Shaping a nanobody against a plant eRF1 domain

The target is an eRF1 domain-containing protein from flowering plants (Mesangiospermae), possibly a single domain of it.

Target sequence: MEIDQDSGKFFYGLNDTMNALEMGAIKILIIWEDLDMNRFVLKNSKTNGIVIKILNKEEEADKQNFEDLTNSADLEIQERMTLVEWLLDEYKKFGCSLEIVTDKSHEGSQFCEGFGGIGGILRYQLDVGLLDEDYSE

Starting nanobody: EVQLVESGGGQVETGGSLRLSCQASGSIDDILKMAWFRQRPGKEREFVATIGTISGIATYGSSVKGRFTISRDNAKSTVYLQMNSLKPEDTAVYYCYAIALGGDSWGQGTQVTVSS

Predicted starting complex, target first:
Amino acid sequence: MEIDQDSGKFFYGLNDTMNALEMGAIKILIIWEDLDMNRFVLKNSKTNGIVIKILNKEEEADKQNFEDLTNSADLEIQERMTLVEWLLDEYKKFGCSLEIVTDKSHEGSQFCEGFGGIGGILRYQLDVGLLDEDYSE
Amino acid sequence: EVQLVESGGGQVETGGSLRLSCQASGSIDDILKMAWFRQRPGKEREFVATIGTISGIATYGSSVKGRFTISRDNAKSTVYLQMNSLKPEDTAVYYCYAIALGGDSWGQGTQVTVSS
């Protein structure tokens, strides 16, 4: 891959990546094909509202992630898919390109182990602290 | 361009609940995130809650976490703010805000008044 001197800052991590994605600020989204993240579409049993959570295997095992802590309602699973599969379907809506990496190359292994398997290249410099967001909720 | 119209404000007693709505129109397919901000009397606008319109992921300001819930209605391009356990400190004008590929937009605001 050629080095793009016009590219913005490289970043990584689930929260920073999803925040930048939702702000339209990502030029290239980079994700490990086997990333341990599942996207859940949950329905609140009392309000019928939809709650989206992105959870790894450990977090998925924690029953509290499937309860609404404000009213003790169950959050009923409506859909479950890997974050990778979901992003393959949806990435164009965020105005970015998508790069899927494996851990079979030297560079891919470093990305997956060293940077957590999700990140990207910003379209421009971004103040990543602009909104107080926590995607583990 | 995106236009936002808030509704659902009003007066309620301490401990009560209200539900605000924000209807988006125009270039709604370009919207990536919608949010609620509020401006309390004599204060600057402050962040309340956000929701990604494609991702569906919601986050909250610390003063409202556990009491307020942001949600959306995919069929109507509408975002809601359910406000429970209201306090006099929640008295403010609540503004809807959207981030889209073409820029951001603000609504005109809706007044919420929480009486003692």
């Amino acid at each position: 891959m050629e080095i793009d001197q016009d590219s913005g800052k490289f970043f990584y991590g689930l929260n920073d990546t999803m925040n930048a994605l939702e702000m339209g600020a990502i030029k290239i989204l980079i994700i490990w094909e086997d990333l341990d993240m599942n996207r859940f579409v949950l329905k609140n049993s009392k309000t019928n509202g939809i709650v989206i959570k992105i959870l790894n295997k450990e977090e998925e095992a924690d029953k509290q992630n499937f309860e609404d802590l404000t009213n003790s309602a169950d959050l009923e699973i409506q859909e479950r898919m890997t974050l990778v599969e979901w992003l393959l379907d949806e990435y164009k809506k965020f105005g970015c390109s998508l790069e899927i990496v494996t851990d079979k190359s030297h560079e891919g292994s470093q990305f997956c182990e060293g940077f957590g398997g999700i990140g990207g290249i910003l379209r421009y410099q971004l103040d990543v602290g602009l909104l107080d967001e926590d995607y583990s909720e | 361009e995106v236009q936002l119209v808030e509704s659902g404000g009003g007066q309620v007693e301490t401990g009560g609940s209200l539900r605000l709505s924000c209807q988006a129109s125009g270039s709604i397919d370009d919207i990536l995130k919608m949010a609620w901000f509020r401006q309390r009397p004599g204060k600057e606008r402050e962040f309340v809650a956000t929701i990604g319109t494609i991702s569906g992921i919601a986050t909250y300001g610390s003063s409202v976490k556990g009491r307020f819930t942001i949600s959306r209605d995919n069929a109507k391009s509408t975002v809601y703010l359910q406000m429970n356990s209201l306090k006099p400190e929640d008295t403010a004008v609540y503004y809807c805000y959207a981030i889209a590929l073409g820029g951001d937009s603000w609504g005109q605001g809706t007044q919420v008044t929480v009486s003692s």

Numbering runs sequentially along each chain, without an antibody scheme. The target's site combines a helical surface, bearing Asn19, Glu22, Met23, Trp86, Lys93 and Phe94, with strands bearing Arg39 and Ile52.

At the start, binder Lys33 forms a salt bridge with target Glu22, and binder Ser55 hydrogen-bonds to the same glutamate. Binder Leu32 and Ile54 both lean on target Phe94.

Nothing here is measured in a laboratory: structures and outcomes alike come from a computer model. Each candidate is built from, and compared with, the best design so far, called the parent. Replacements are always in the binder.

Problem: What happens with p.Leu32Phe in CDR1, plus p.Thr50Ile and p.Ile54Asp in CDR2?

Solution: The candidate is far less likely to bind, by the model, and has no reliable pose. The parent's Ile54 rests against target Trp86, Lys93 and Phe94. Burying a carboxylate beside those aromatic rings could be costly, although the other replacements may share the blame.

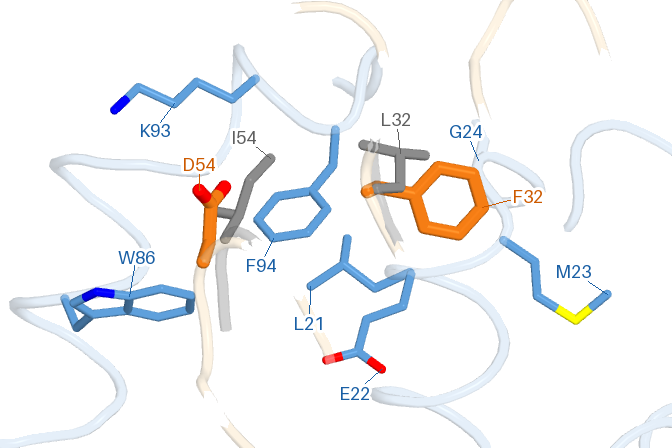
Replacements p.Leu32Phe and p.Ile54Asp overlaid on the parent's pose near target Glu22, Trp86 and Phe94, with old side chains gray, new ones orange and target residues blue. Dashes in these pictures mark polar contacts in a single prediction; the text follows the consensus of the predictions, so the two can differ.

Problem: What does p.Gly56Trp do in CDR2?

Solution: It is predicted to be very helpful, and this candidate becomes the parent. Glycine only grazes target Arg39 and Ile52, whereas tryptophan lies against target Val41 and Ile52, plausibly burying hydrophobic strand surface. Binder Ile54 also gains contact with target Glu90, and binder Ser55 with target Trp86. Binder Lys33 loses its hydrogen bond to target Asn19, and binder Phe47 leaves target Leu131.

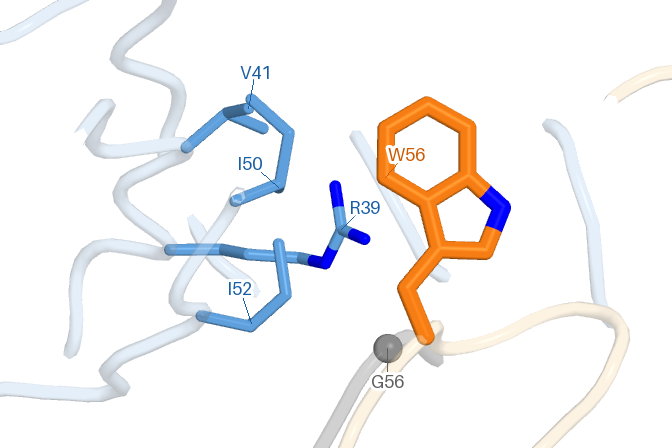
Replacement p.Gly56Trp beside target Arg39, Val41, Ile50 and Ile52.

Problem: How do p.Ile54Phe and p.Ile57Trp in CDR2 fare with p.Leu101Asn in CDR3?

Solution: We expect a much weaker binder. In the parent, Ile54 meets the target's aromatic patch, Ile57 touches target Ile52, and Leu101 touches target Gly95. Larger rings may crowd the interface, but the model cannot place this candidate with confidence.

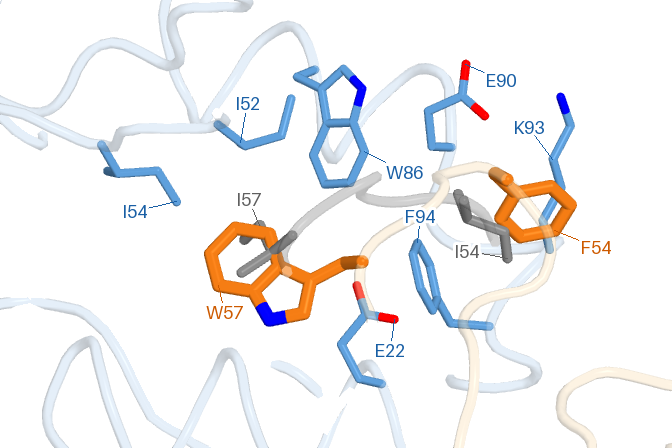
Replacements p.Ile54Phe and p.Ile57Trp near target Ile52, Trp86 and Phe94.

Problem: What follows from p.Ile99Thr in CDR3?

Solution: It is predicted to be harmless, with no clear gain, so the parent stays. Threonine, branched like isoleucine, keeps the contact with target Met23. Elsewhere, binder Trp56 reaches target Ile50, while binder Lys33 loses its salt bridge.

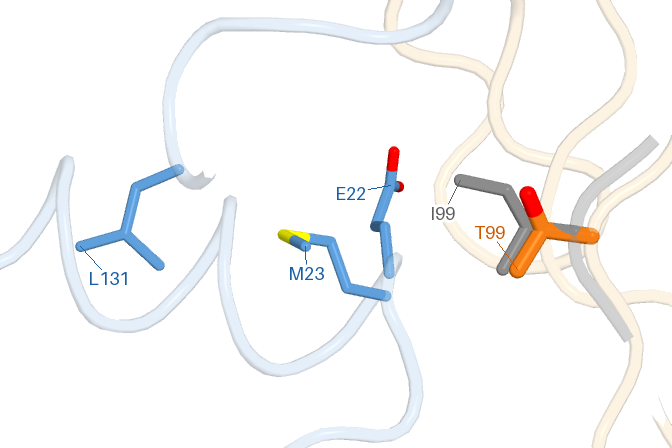
Replacement p.Ile99Thr with target Glu22, Met23 and Leu131.

Problem: What about one replacement per CDR: p.Leu32Asp, p.Gly52Ile and p.Tyr97Arg?

Solution: Binding becomes far less likely, by the model, and no trustworthy pose emerges. Binder Leu32 touches target Glu22 and Phe94, so aspartate might trade nonpolar contact for charge repulsion. Binder Gly52 skims target Glu22 and may lack room for a side chain, while binder Tyr97 has no steady partner. We cannot separate these effects.

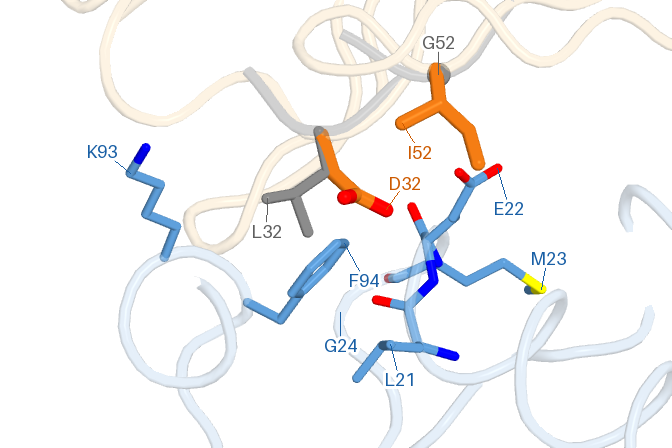
Replacements p.Leu32Asp and p.Gly52Ile overlaid on the parent's pose near target Glu22 and Phe94.

Problem: How does p.Lys33Arg in CDR1 combine with p.Ser55Thr and p.Ala58Ile in CDR2?

Solution: This candidate is expected to be a stronger binder, and all three replacements carry forward. Arginine preserves the salt bridge to target Glu22. Threonine keeps serine's hydrogen bond to that glutamate and its backbone hydrogen bond with target Arg39. With its extra methyl, it also nestles against target Glu22 and Phe94, besides Trp86. Binder position 58 makes no steady contact either way. The added packing is a plausible cause, though no replacement is tested alone.

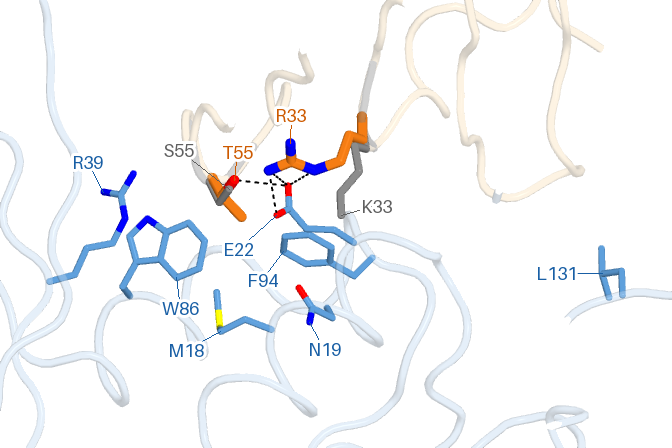
Replacements p.Ser55Thr and p.Lys33Arg among target Asn19, Glu22, Arg39, Trp86 and Phe94.

Problem: What comes of p.Leu32Pro, p.Ile57Ser and p.Leu101Pro?

Solution: The set is predicted to be very harmful, leaving no dependable pose. Both parent leucines touch target Phe94, and binder Ile57 covers target Ile52. Serine offers less nonpolar surface, and the prolines may distort their loops.

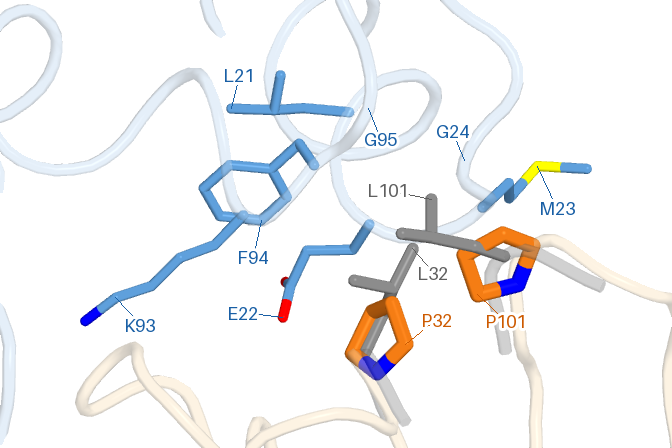
Replacements p.Leu32Pro and p.Leu101Pro overlaid on the parent's pose near target Glu22, Phe94 and Gly95.

Problem: What if p.Ile99Thr comes with p.Thr53Ile in CDR2 and p.Asp104Glu in CDR3?

Solution: The candidate is more likely to bind, by the model, and becomes the parent. The pose shifts, and binder Thr99 hydrogen-bonds to the backbone of target Glu22 while still touching Met23. Binder Arg33 gains a hydrogen bond to target Asn19, and binder Leu101 leaves target Gly95. Binder positions 53 and 104 have no steady contacts before or after. Since p.Ile99Thr alone makes little difference in an earlier parent, any benefit from it seems to depend on context.

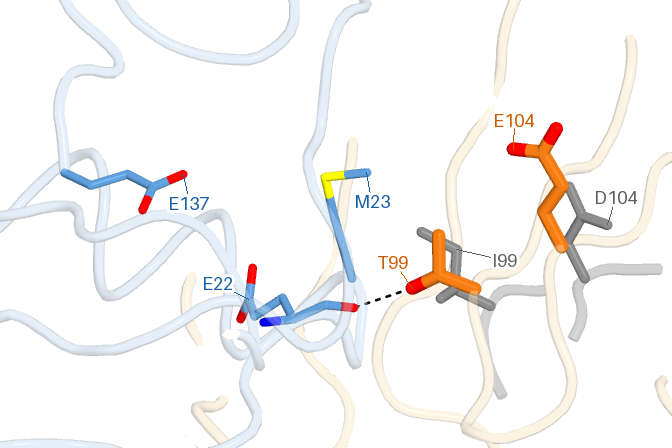
Replacements p.Ile99Thr and p.Asp104Glu with target Glu22, Met23 and Glu137.

Problem: How do the hydrophobic exchanges p.Leu32Ile, p.Ile57Trp and p.Leu101Met fare?

Solution: A much weaker binder is expected, and its placement is uncertain. The replacements alter both leucines on target Phe94 and the isoleucine on target Ile52. Shape apparently matters as well as hydrophobicity at one or more of these positions.

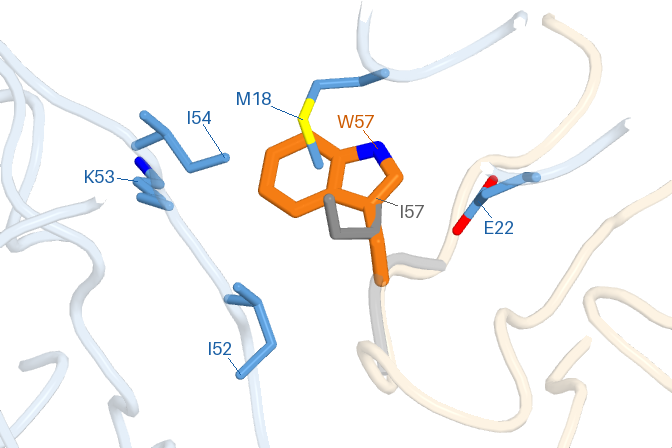
Replacement p.Ile57Trp overlaid on the parent's pose near target Met18, Ile52 and Ile54.

Problem: What do p.Thr55Ile and p.Trp56Tyr do alongside p.Ala100Ile in CDR3?

Solution: Together they are predicted to be very harmful, and no convincing complex forms in the model. Isoleucine lacks the hydroxyl that binder Thr55 offers target Glu22, and tyrosine presents a smaller ring to target Ile52. Binder Ala100, which only brushes target Met23, grows too. Any of these could contribute.

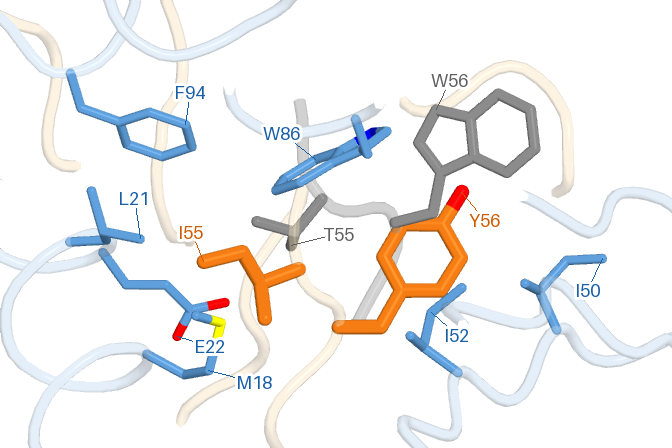
Replacements p.Thr55Ile and p.Trp56Tyr near target Glu22, Ile52, Trp86 and Phe94.

Problem: What does p.Thr99Phe do alone?

Solution: By the model, it makes binding far less likely. Phenylalanine still touches target Met23, but the hydrogen bond to the backbone of target Glu22 disappears. Binder Arg33 also loses its hydrogen bond to target Asn19 and its packing against Glu22, suggesting that the rigid ring disturbs this polar cluster.

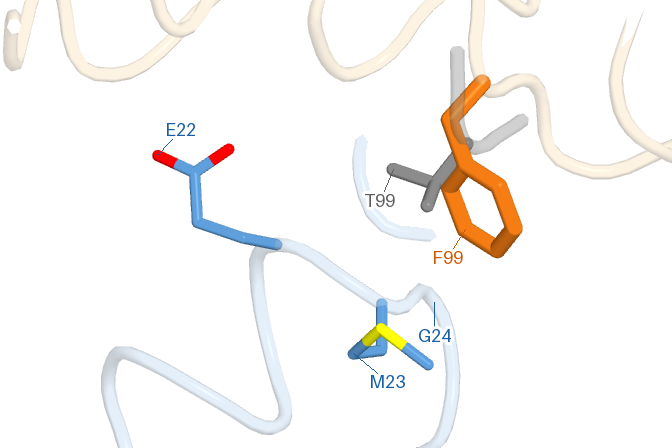
Replacement p.Thr99Phe beside target Glu22, Met23 and Gly24.

Problem: Where do p.Leu32Tyr, p.Gly52Ala and p.Ile54Thr lead?

Solution: The candidate is expected to be a far weaker binder. With no credible pose, we reason from the parent, whose Leu32 and Ile54 both meet target Phe94. Tyrosine may be too bulky there and threonine too polar, or alanine may crowd target Glu22.

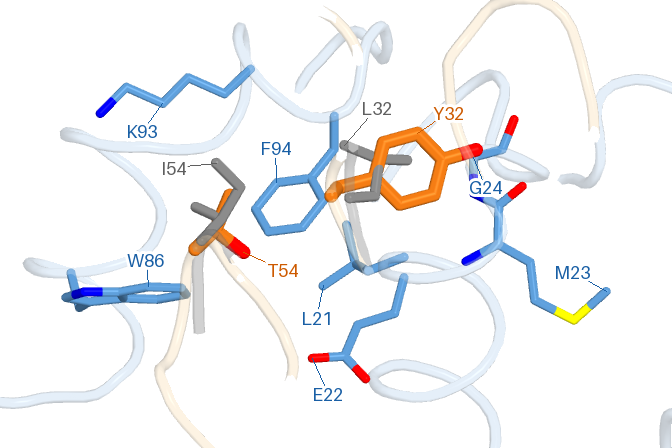
Replacements p.Leu32Tyr and p.Ile54Thr overlaid on the parent's pose near target Glu22, Trp86 and Phe94.

Problem: What does p.Thr99Arg do alone?

Solution: The candidate is about as likely to bind, by the model, and the parent stays. Arginine keeps the contact with target Met23 and hydrogen-bonds to its backbone instead of that of target Glu22. A large side chain apparently fits here if it can bend.

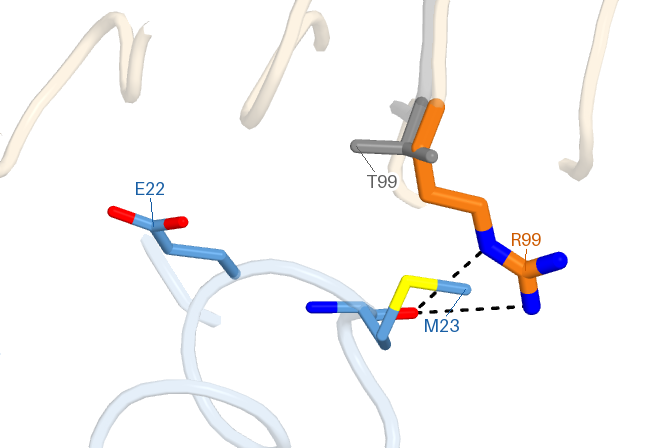
Replacement p.Thr99Arg beside target Glu22 and Met23.

Problem: How do p.Ile57Tyr, p.Ile58Gln and p.Ala100Tyr fare together?

Solution: They are predicted to be very harmful. Binder Tyr57 still meets target Ile52, and binder Gln58 now grazes target Ile50. In CDR3, position 100 loses its faint contact with target Met23, and Leu101 comes away from target Phe94. A displaced CDR3 is possible, but these modest changes do not fully explain the drop.

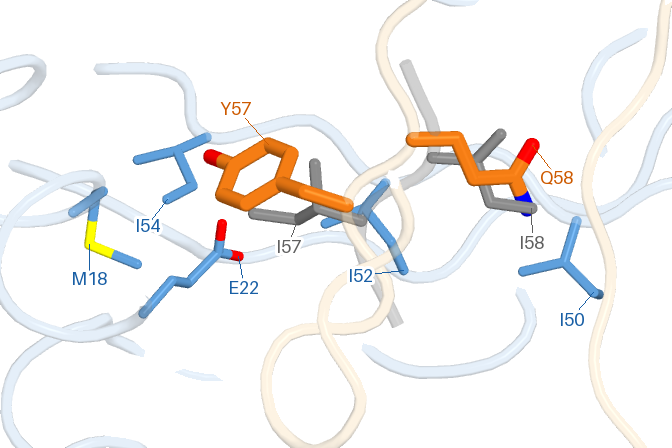
Replacements p.Ile57Tyr and p.Ile58Gln near target Ile50, Ile52 and Ile54.

Problem: What follows from p.Ala100Leu?

Solution: We expect a weaker binder. Leucine loses alanine's light touch on target Met23, and binder Thr99 loses its hydrogen bond to the target backbone. Extra bulk may shift the loop, which would also fit the candidates carrying isoleucine or tyrosine here.

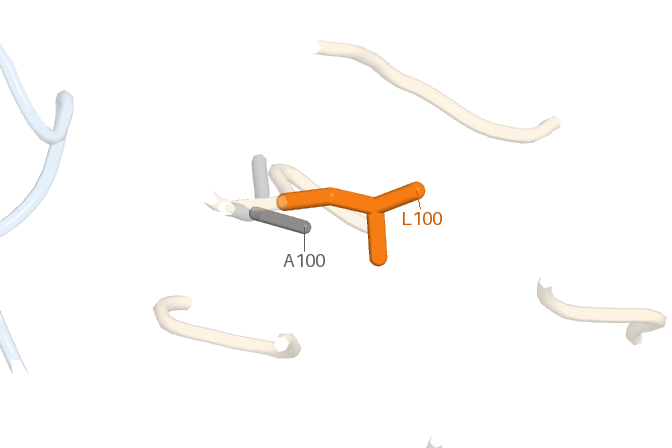
Replacement p.Ala100Leu, with no target residue close enough to be drawn.

The best design is the eighth candidate, which is far more likely to bind than the start, by the model. It carries p.Lys33Arg, p.Thr53Ile, p.Ser55Thr, p.Gly56Trp, p.Ala58Ile, p.Ile99Thr and p.Asp104Glu, and its interface is confidently predicted.

Final sequence: EVQLVESGGGQVETGGSLRLSCQASGSIDDILRMAWFRQRPGKEREFVATIGIITWIITYGSSVKGRFTISRDNAKSTVYLQMNSLKPEDTAVYYCYATALGGESWGQGTQVTVSS

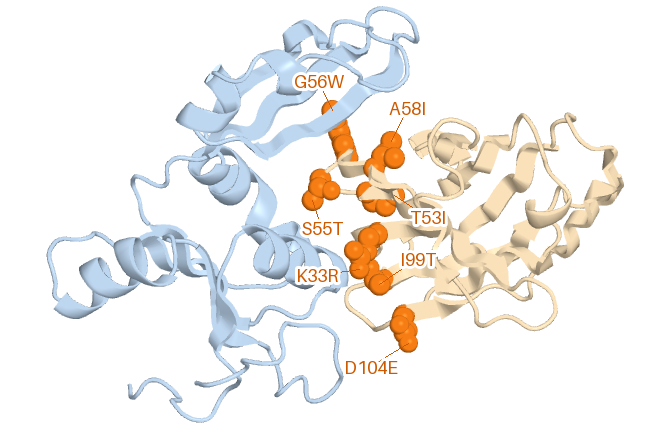
The final complex, with the target pale blue, the binder pale orange and side chains that differ from the start as orange spheres.

What, then, does this target want? The predictions favor polar partners around target Glu22: binder Arg33 for a salt bridge, Thr55 for a side-chain hydrogen bond, and Thr99 for a bond to the backbone, with arginine an acceptable alternative at 99. They favor aliphatic binder Leu32, Ile54 and Leu101 around target Phe94, and binder Trp56 and Ile57 over target Ile52. That tryptophan gives the only gain traced to a single replacement.

The predictions disfavor phenylalanine at binder position 99 and extra bulk at 100. They also argue for keeping binder Gly52 and against aromatic, polar or proline replacements among the aliphatic contacts at 32, 54, 57 and 101, although that evidence comes entirely from combined replacements.